The target is a bacterial N-acetylmuramoyl-L-alanine amidase domain-containing protein.

Target sequence: MRKINKIIVHCSDSDIEAHQDISVIDYWHRERGFAMVGYHYFITWDGTIQKGRDLERVGAHCVGQNADSIGICLGGRHKFTKVQFTTLKALLFDLITRFNLRTTDVYPHNHFDKNKTCPNFDLDKI

Starting nanobody: QVQLVESGGGLVQAGGSLRLSCAASRSSPYILLMGWYRQAPGKQRELVADIMPFGLPEYADSVKGRFTIARDNAKNTAYLQMNSLKPEDTAVYYCNAVIRRDLLRLLWGQGTQVTVSS

Modelled complex:
Amino acid sequence: MRKINKIIVHCSDSDIEAHQDISVIDYWHRERGFAMVGYHYFITWDGTIQKGRDLERVGAHCVGQNADSIGICLGGRHKFTKVQFTTLKALLFDLITRFNLRTTDVYPHNHFDKNKTCPNFDLDKI
Amino acid sequence: QVQLVESGGGLVQAGGSLRLSCAASRSSPYILLMGWYRQAPGKQRELVADIMPFGLPEYADSVKGRFTIARDNAKNTAYLQMNSLKPEDTAVYYCNAVIRRDLLRLLWGQGTQVTVSS
């Protein structure tokens, strides 16, 4: 099992309902040259969690940070639902406990990429 | 299959109290989060309260100080004590839970009507 030191939270940058599906993200990432979707988890507008890469696999979601991180993506750009955040809170609790992390080990994507606004919501309020 | 069984709703006068219960079946999963959402006619479903196994509860601003959520992990049951009820609390209250099996799953109860008369 690779060592997990952090969790990085992203958004899909789309408010289109048809894009609330990890298979669409997988298609986009394969077109960019990735082997498959770069995230480990995707949370749709209705709060459903969809699995991406196995946690044992290194992700492709944050340059320089993939080796020791888990990538979680919420569907949306400016539209997010409360139930997405309820599900995110539960998922974060589960992962923090499983990997013996602290709440300060959870980061928004733009913490590492200052040229982006991703995930477009205030993670500190979760 | 885990199911959420809700009880405790009904009709009550403004200023009164109700206690909602939500029991999960014992069919095996670890239950991470339990809580309630509510939906009034013509409105979006909104969070009321939720609680993690070892975390602090979360409350909507509109119910803070009046509602209290608690859980009994041995019974896989959550309780929502609703005090100082107001007509605007009238809604269908839906229990929800996030459970872990092979992947985390979000579950919803069937809903319980709460009606607060003025």

All structures and outcomes here come from predictions of the interface, and none has been checked by experiment.

## Round 1: M52R and N96S

With M52R in CDR2 and N96S in CDR3, predicted affinity was far lower than for the starting design, which remained the template. M52 had rested on target A90 and F93, while N96 only grazed target T86. The variant could not be placed reliably, perhaps because arginine brought a charge onto a nonpolar patch.

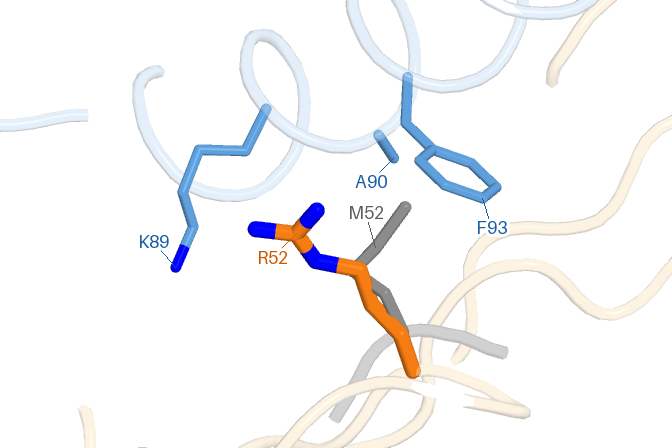
M52R beside target K89, A90 and F93, with the old side chain in gray, the new one in orange and target residues in blue. Each close-up shows one of several predicted models, with close polar atoms joined by dashes; the text follows the consensus of the predictions, so the two can differ.

## Round 2: D50K and L103F

D50K in CDR2 and L103F in CDR3 came out far behind in the prediction. D50 had formed a salt bridge with target K89, and L103 had lain against target Y41, I49, Q50 and K51. No dependable pose emerged, but a lysine facing that target lysine would plausibly turn attraction into repulsion.

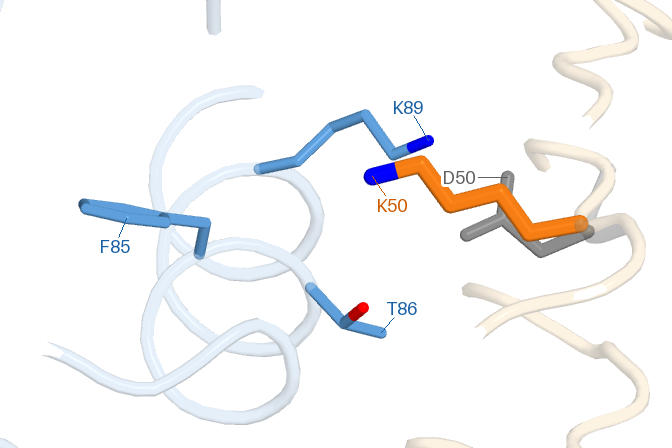
D50K overlaid on the template's pose, with target F85, T86 and K89.

## Round 3: E58H and V98L

The predicted effect of E58H in CDR2 with V98L in CDR3 was strongly negative. E58 had paired with target K82 and K89, and V98 had sat against target A90. The variant's placement was uncertain. Either losing the acid or crowding the target helix with a longer side chain could have been responsible.

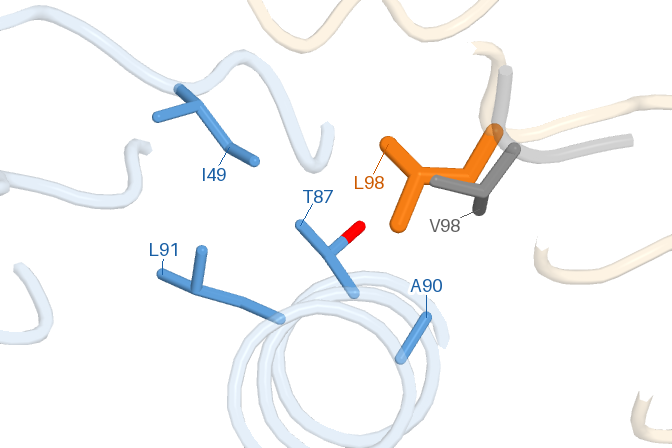
V98L among target I49, T87, A90 and L91.

## Round 4: D50S and P53L

The CDR2 pair D50S and P53L was predicted to be highly deleterious, and gave no trustworthy complex. P53 had touched target F93, as a leucine might also do. Serine, however, could not replace the charge that D50 offered target K89, making it the likelier cause.

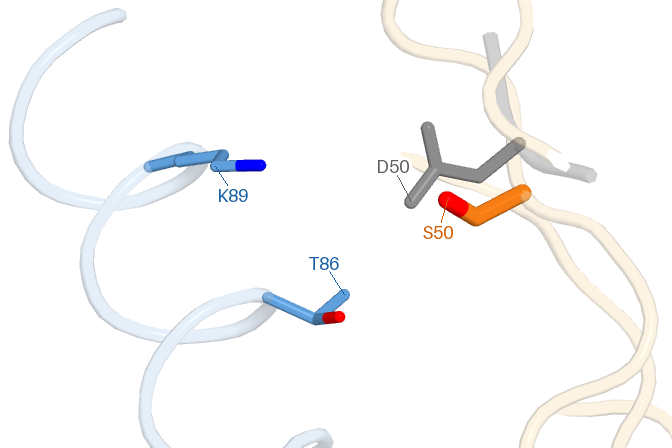
D50S next to target T86 and K89.

## Round 5: L33R and D50H

Combining L33R in CDR1 with D50H left predicted affinity much lower. L33 had covered target T86 and A90, close to the salt bridge from D50 to target K89. The pose was unresolved, though adding a positive charge while removing an acid seems a poor match for that lysine.

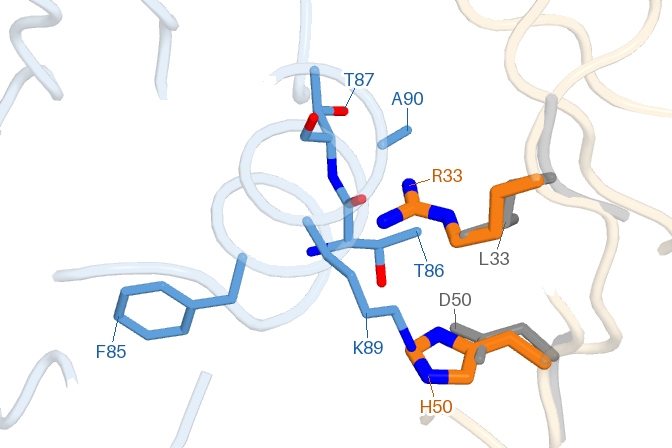
L33R and D50H superposed on the template's pose, with target F85, T86, T87, K89 and A90.

## Round 6: L33Q and D50E

L33Q with D50E came out behind in the prediction. E50 kept the salt bridge to target K89 and added packing and a hydrogen bond with target T86, but Q33 no longer reached target A90 as leucine had. Binder Y37 and E58 also lost hold of target K82. Keeping the charge apparently did not make up for these losses.

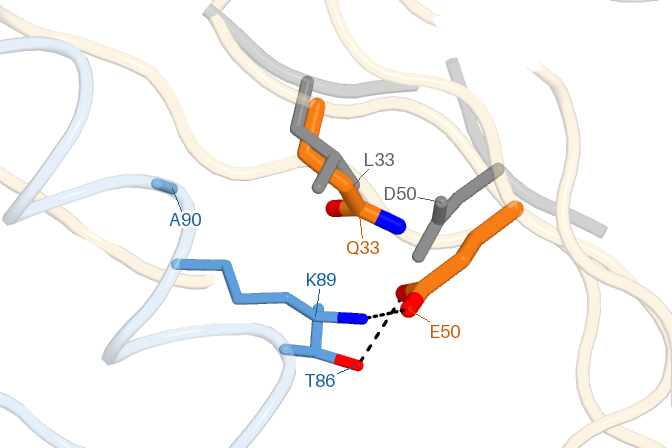
L33Q and D50E facing target T86, K89 and A90.

## Round 7: L32A and R100Y

L32A in CDR1 and R100Y in CDR3 had a large negative predicted effect. L32 had leaned on target F93 and D94, and R100 had formed a salt bridge with that aspartate despite the like charge of target R98 nearby. No convincing pose was found. Any relief of repulsion was probably outweighed by giving up both the leucine's bulk and the ion pair.

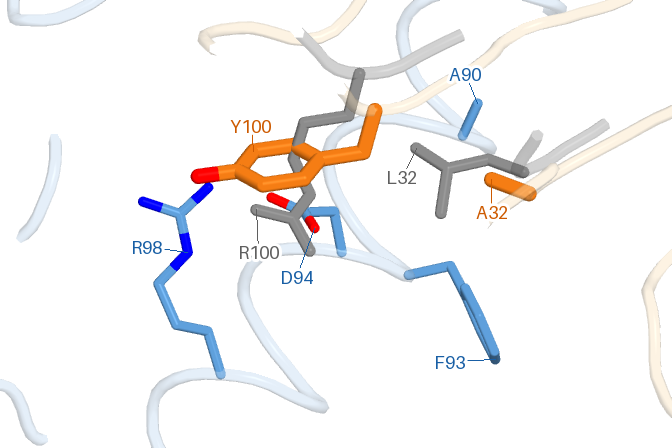
L32A and R100Y with target A90, F93, D94 and R98.

## Round 8: M52L and F54S

With M52L and F54S in CDR2, predicted affinity was higher, and this variant became the template. Where M52 had met target A90 and F93, L52 lay against target K89 and F93. S54 settled onto that same ring, which F54 had only brushed, and framework Y37 gained a hydrogen bond to the backbone of target V83. More compact side chains may have let the loop seat better, though neither change was tested alone.

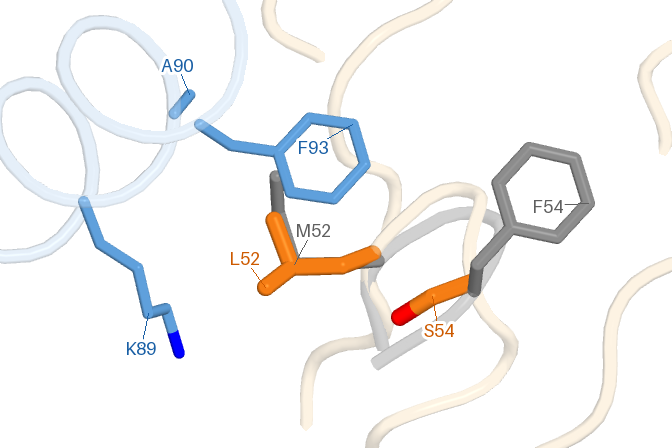
M52L and F54S beside target K89, A90 and F93.

## Round 9: E58D and L104Y

E58D together with L104Y in CDR3 was predicted to be beneficial, and both were carried forward. D58 preserved the salt bridges to target K82 and K89. Y104 kept the leucine's contacts with target I49 and L91, extended them to target Y41 and D94, and hydrogen-bonded to target D94 and R98. Binder Y37 lost a hydrogen bond to the backbone of target K82. Tyrosine seems well suited to a hydrophobic patch with a charged rim, although the shorter acid may also have contributed.

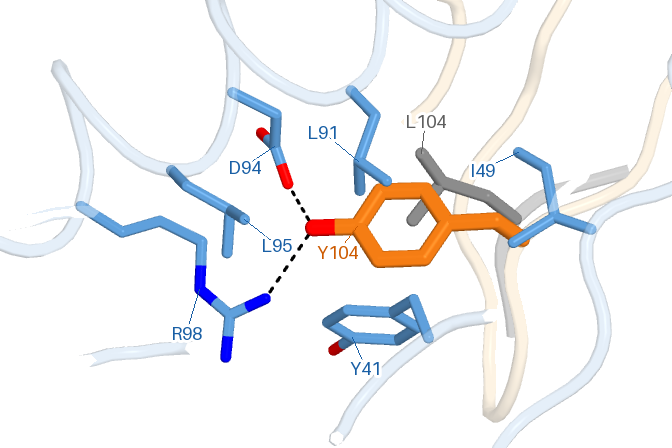
L104Y among target Y41, I49, L91, D94, L95 and R98.

## Round 10: D50G and L52I

D50G and L52I fell far behind the new template in the prediction. Glycine gave up the salt bridge to target K89, and I52 touched target A90 in place of that lysine while staying on target F93. Binder D58 gained a hydrogen bond to target T86 as Y37 lost its own, and V98 and L106 came away from target A90 and G47, respectively. Losing the acid may have loosened the wider interface.

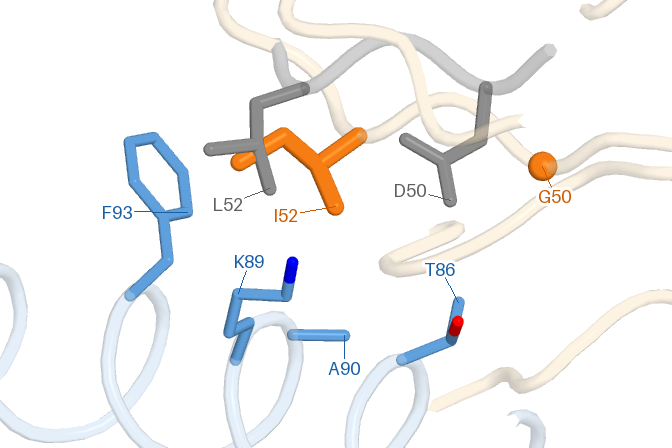
L52I and D50G with target T86, K89, A90 and F93.

## Round 11: L33Y and L103W

L33Y plus L103W was predicted to be roughly neutral, so the template stood. Y33 retained the packing on target T86 and A90, hydrogen-bonded to that threonine and reached target K89. L103 by now touched only target K51, whereas W103 added target Y41 and I49, with a hydrogen bond to the latter's backbone. Losses elsewhere may have cancelled these gains: binder Y37, S54 and L106 gave up packing on target V83, F93 and G47, respectively, although L106 picked up the valine.

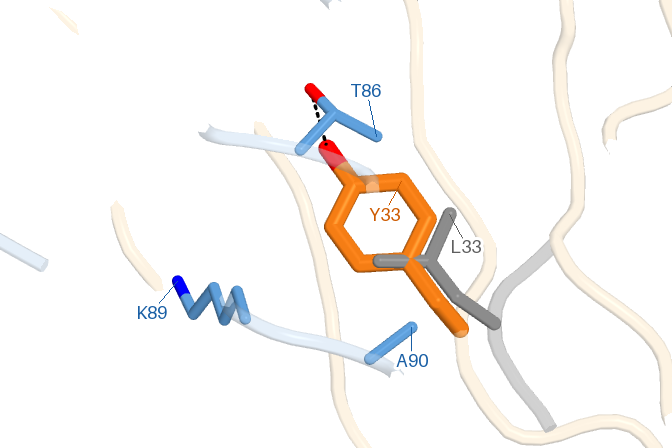
L33Y against target T86, K89 and A90.

## Round 12: P29A and P53L

The predicted effect of P29A in CDR1 with P53L was positive, and both entered the template. Binder position 29 made no lasting contact before or after. L53 rested on target F93 as the proline had, and binder L32 regained contact with that ring. Replacing the prolines may have let the loops adjust around it. The result also suggested that D50S had been the main liability in round 4.

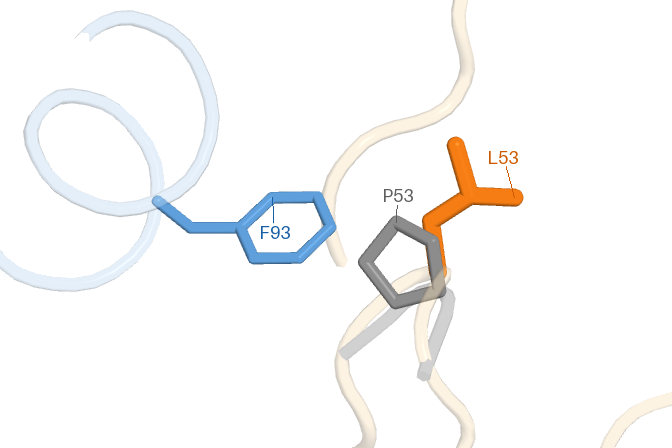
P53L next to target F93.

## Round 13: L32N and L33E

Predicted affinity was far lower with L32N and L33E. These leucines had together covered target T86, A90, F93 and D94 along one helix, and without them the nanobody had no reliable placement. An amide and an acid would probably be costly to strip of water against the nonpolar middle of that surface.

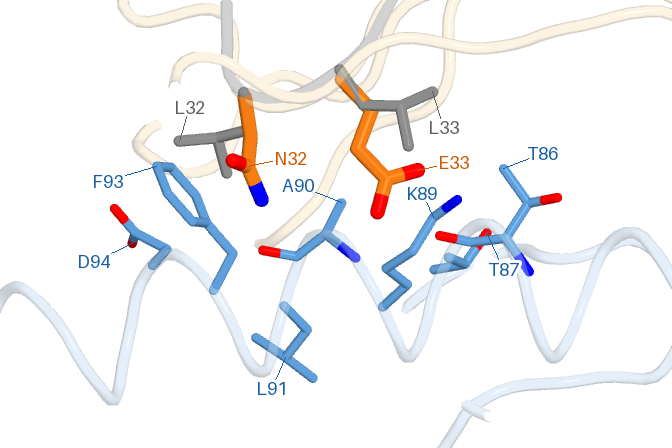
L33E and L32N laid onto the template's pose, with target T86, T87, K89, A90, L91, F93 and D94.

## Round 14: N96D and L103M

N96D and L103M came out about level with the template in the prediction and were not kept. Binder position 96 only skimmed target T86 as either amide or acid. M103 lost the leucine's contact with target K51 and found no stable substitute, which suggests that this contact mattered little.

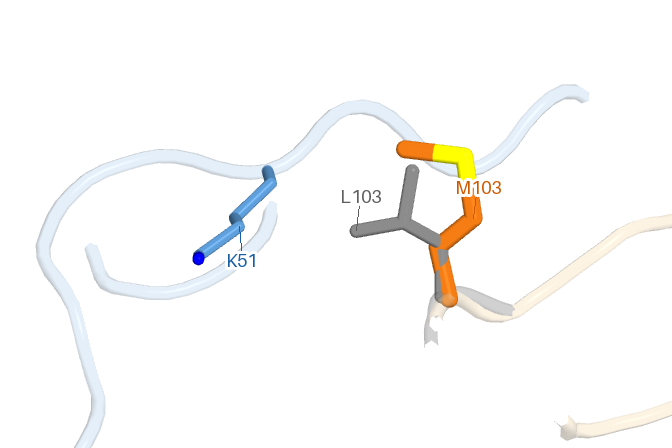
L103M near target K51.

## Round 15: D50N and V98R

D50N with V98R was predicted to be strongly deleterious. N50 touched target T86 but lacked the salt bridge to target K89. R98 of the binder left the valine's site on target A90 to reach target I49 and the backbone of target G47. The pose shifted, taking binder L33 off target A90, costing Y37 contacts and bringing binder K64 near the like charge of target K82. The new contacts probably reflected displacement more than improved fit.

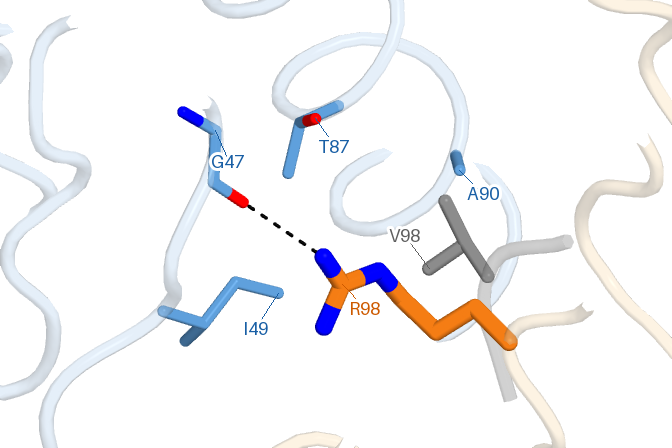
V98R with target G47, I49, T87 and A90.

## Round 16: L52V and D58G

For L52V and D58G, predicted affinity was lower. V52 held target F93 but fell short of target K89, and glycine removed the salt bridge from D58 to the same lysine. Binder L33 picked up contact with that lysine, while L32 slipped off target F93. Both changes left the lysine less well engaged, a plausible source of the decline.

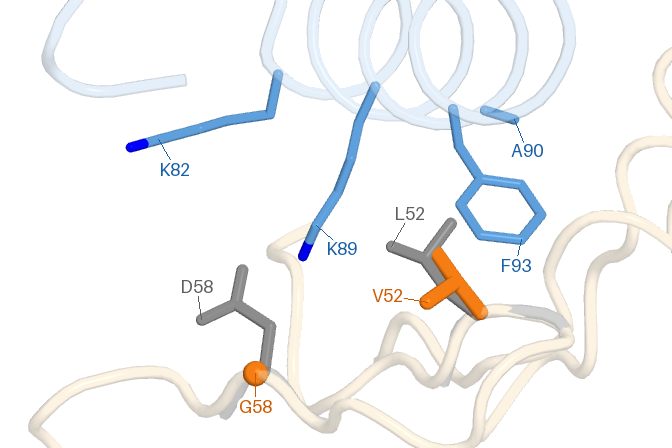
L52V and D58G beside target K82, K89, A90 and F93.

## Round 17: L33F and L103H

The prediction put L33F with L103H far behind. F33 kept the leucine's contacts with target T86 and A90, while H103 lost target K51. Binder L32 traded target F93 for A90, and Y37 lost its packing on target K82 and its hydrogen bond to target T86, although binder D58 and D50 gained polar contacts there. Since tyrosine at 33 and a disengaged residue at 103 had each been tolerated, the contacts do not fully explain so large a drop.

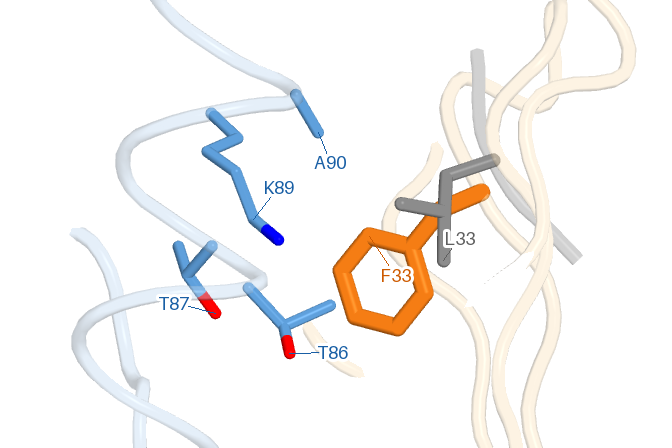
L33F facing target T86, T87, K89 and A90.

## Round 18: R100N and L103F

R100N and L103F left predicted affinity essentially unchanged, and the template was retained. N100 exchanged the salt bridge to target D94 for a hydrogen bond, shedding both the arginine's packing and its repulsion with target R98. F103 spread beyond target K51 onto target Y41, I49 and Q50, and binder L32 added contact with target A90. Gains and losses may have balanced, and the tolerance of L103F here pointed to D50K as the trouble in round 2.

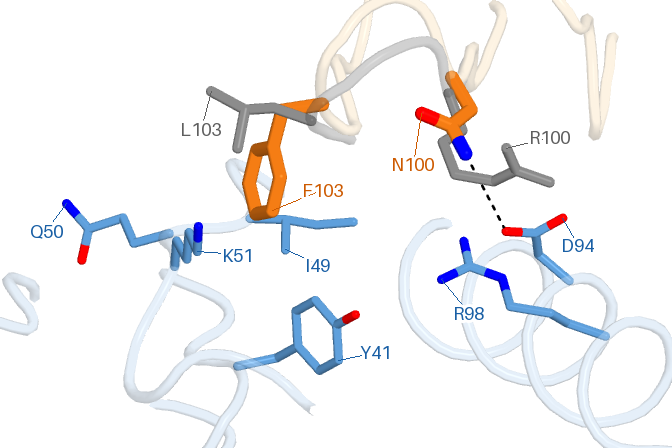
L103F and R100N with target Y41, I49, Q50, K51, D94 and R98.

## The final design

The best design was the template from round 12, carrying P29A, M52L, P53L, F54S, E58D and L104Y. Its interface was modelled with confidence, and its predicted affinity was far higher than that of the starting nanobody.

Final sequence: QVQLVESGGGLVQAGGSLRLSCAASRSSAYILLMGWYRQAPGKQRELVADILLSGLPDYADSVKGRFTIARDNAKNTAYLQMNSLKPEDTAVYYCNAVIRRDLYRLLWGQGTQVTVSS

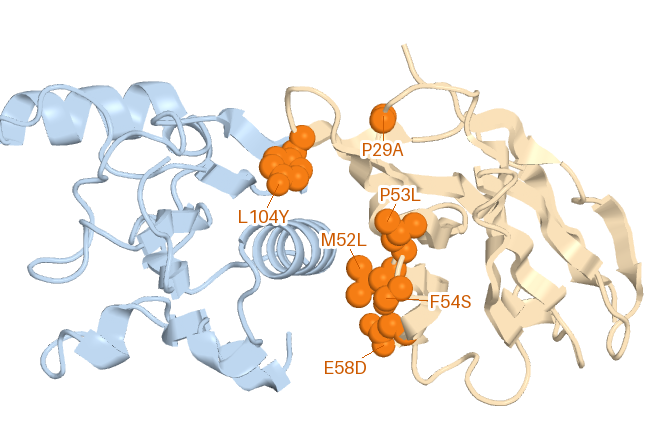
The whole final complex, with the target in pale blue, the binder in pale orange and side chains that differ from the start as orange spheres.

## What this target wants

Because changes always came in pairs, preferences at single positions are inferences. Most consistently, the predictions favored aspartate at binder position 50, facing target K89 and supported by an acid at 58. Every variant that replaced D50 fell behind, and the one with glutamate fell least.

Along target T86, A90 and F93, they favored moderately sized nonpolar side chains: leucines at binder positions 32, 33, 52 and 53 and valine at 98, with a small serine at 54. Tyrosine at binder position 104 appeared to suit target I49 and L91 while hydrogen-bonding to target D94 and R98. Framework Y37, L47 and W108 completed the interface around target K82 and V83.

Binder position 103 accepted several hydrophobic residues without a net gain. The predictions argued against removing the acids at binder positions 50 and 58, putting charged or amide side chains at 32 and 33, replacing leucine at 52 with a beta-branched residue, or enlarging 98. Added contacts brought no predicted benefit when the packing and charge pairing along the target helix gave way.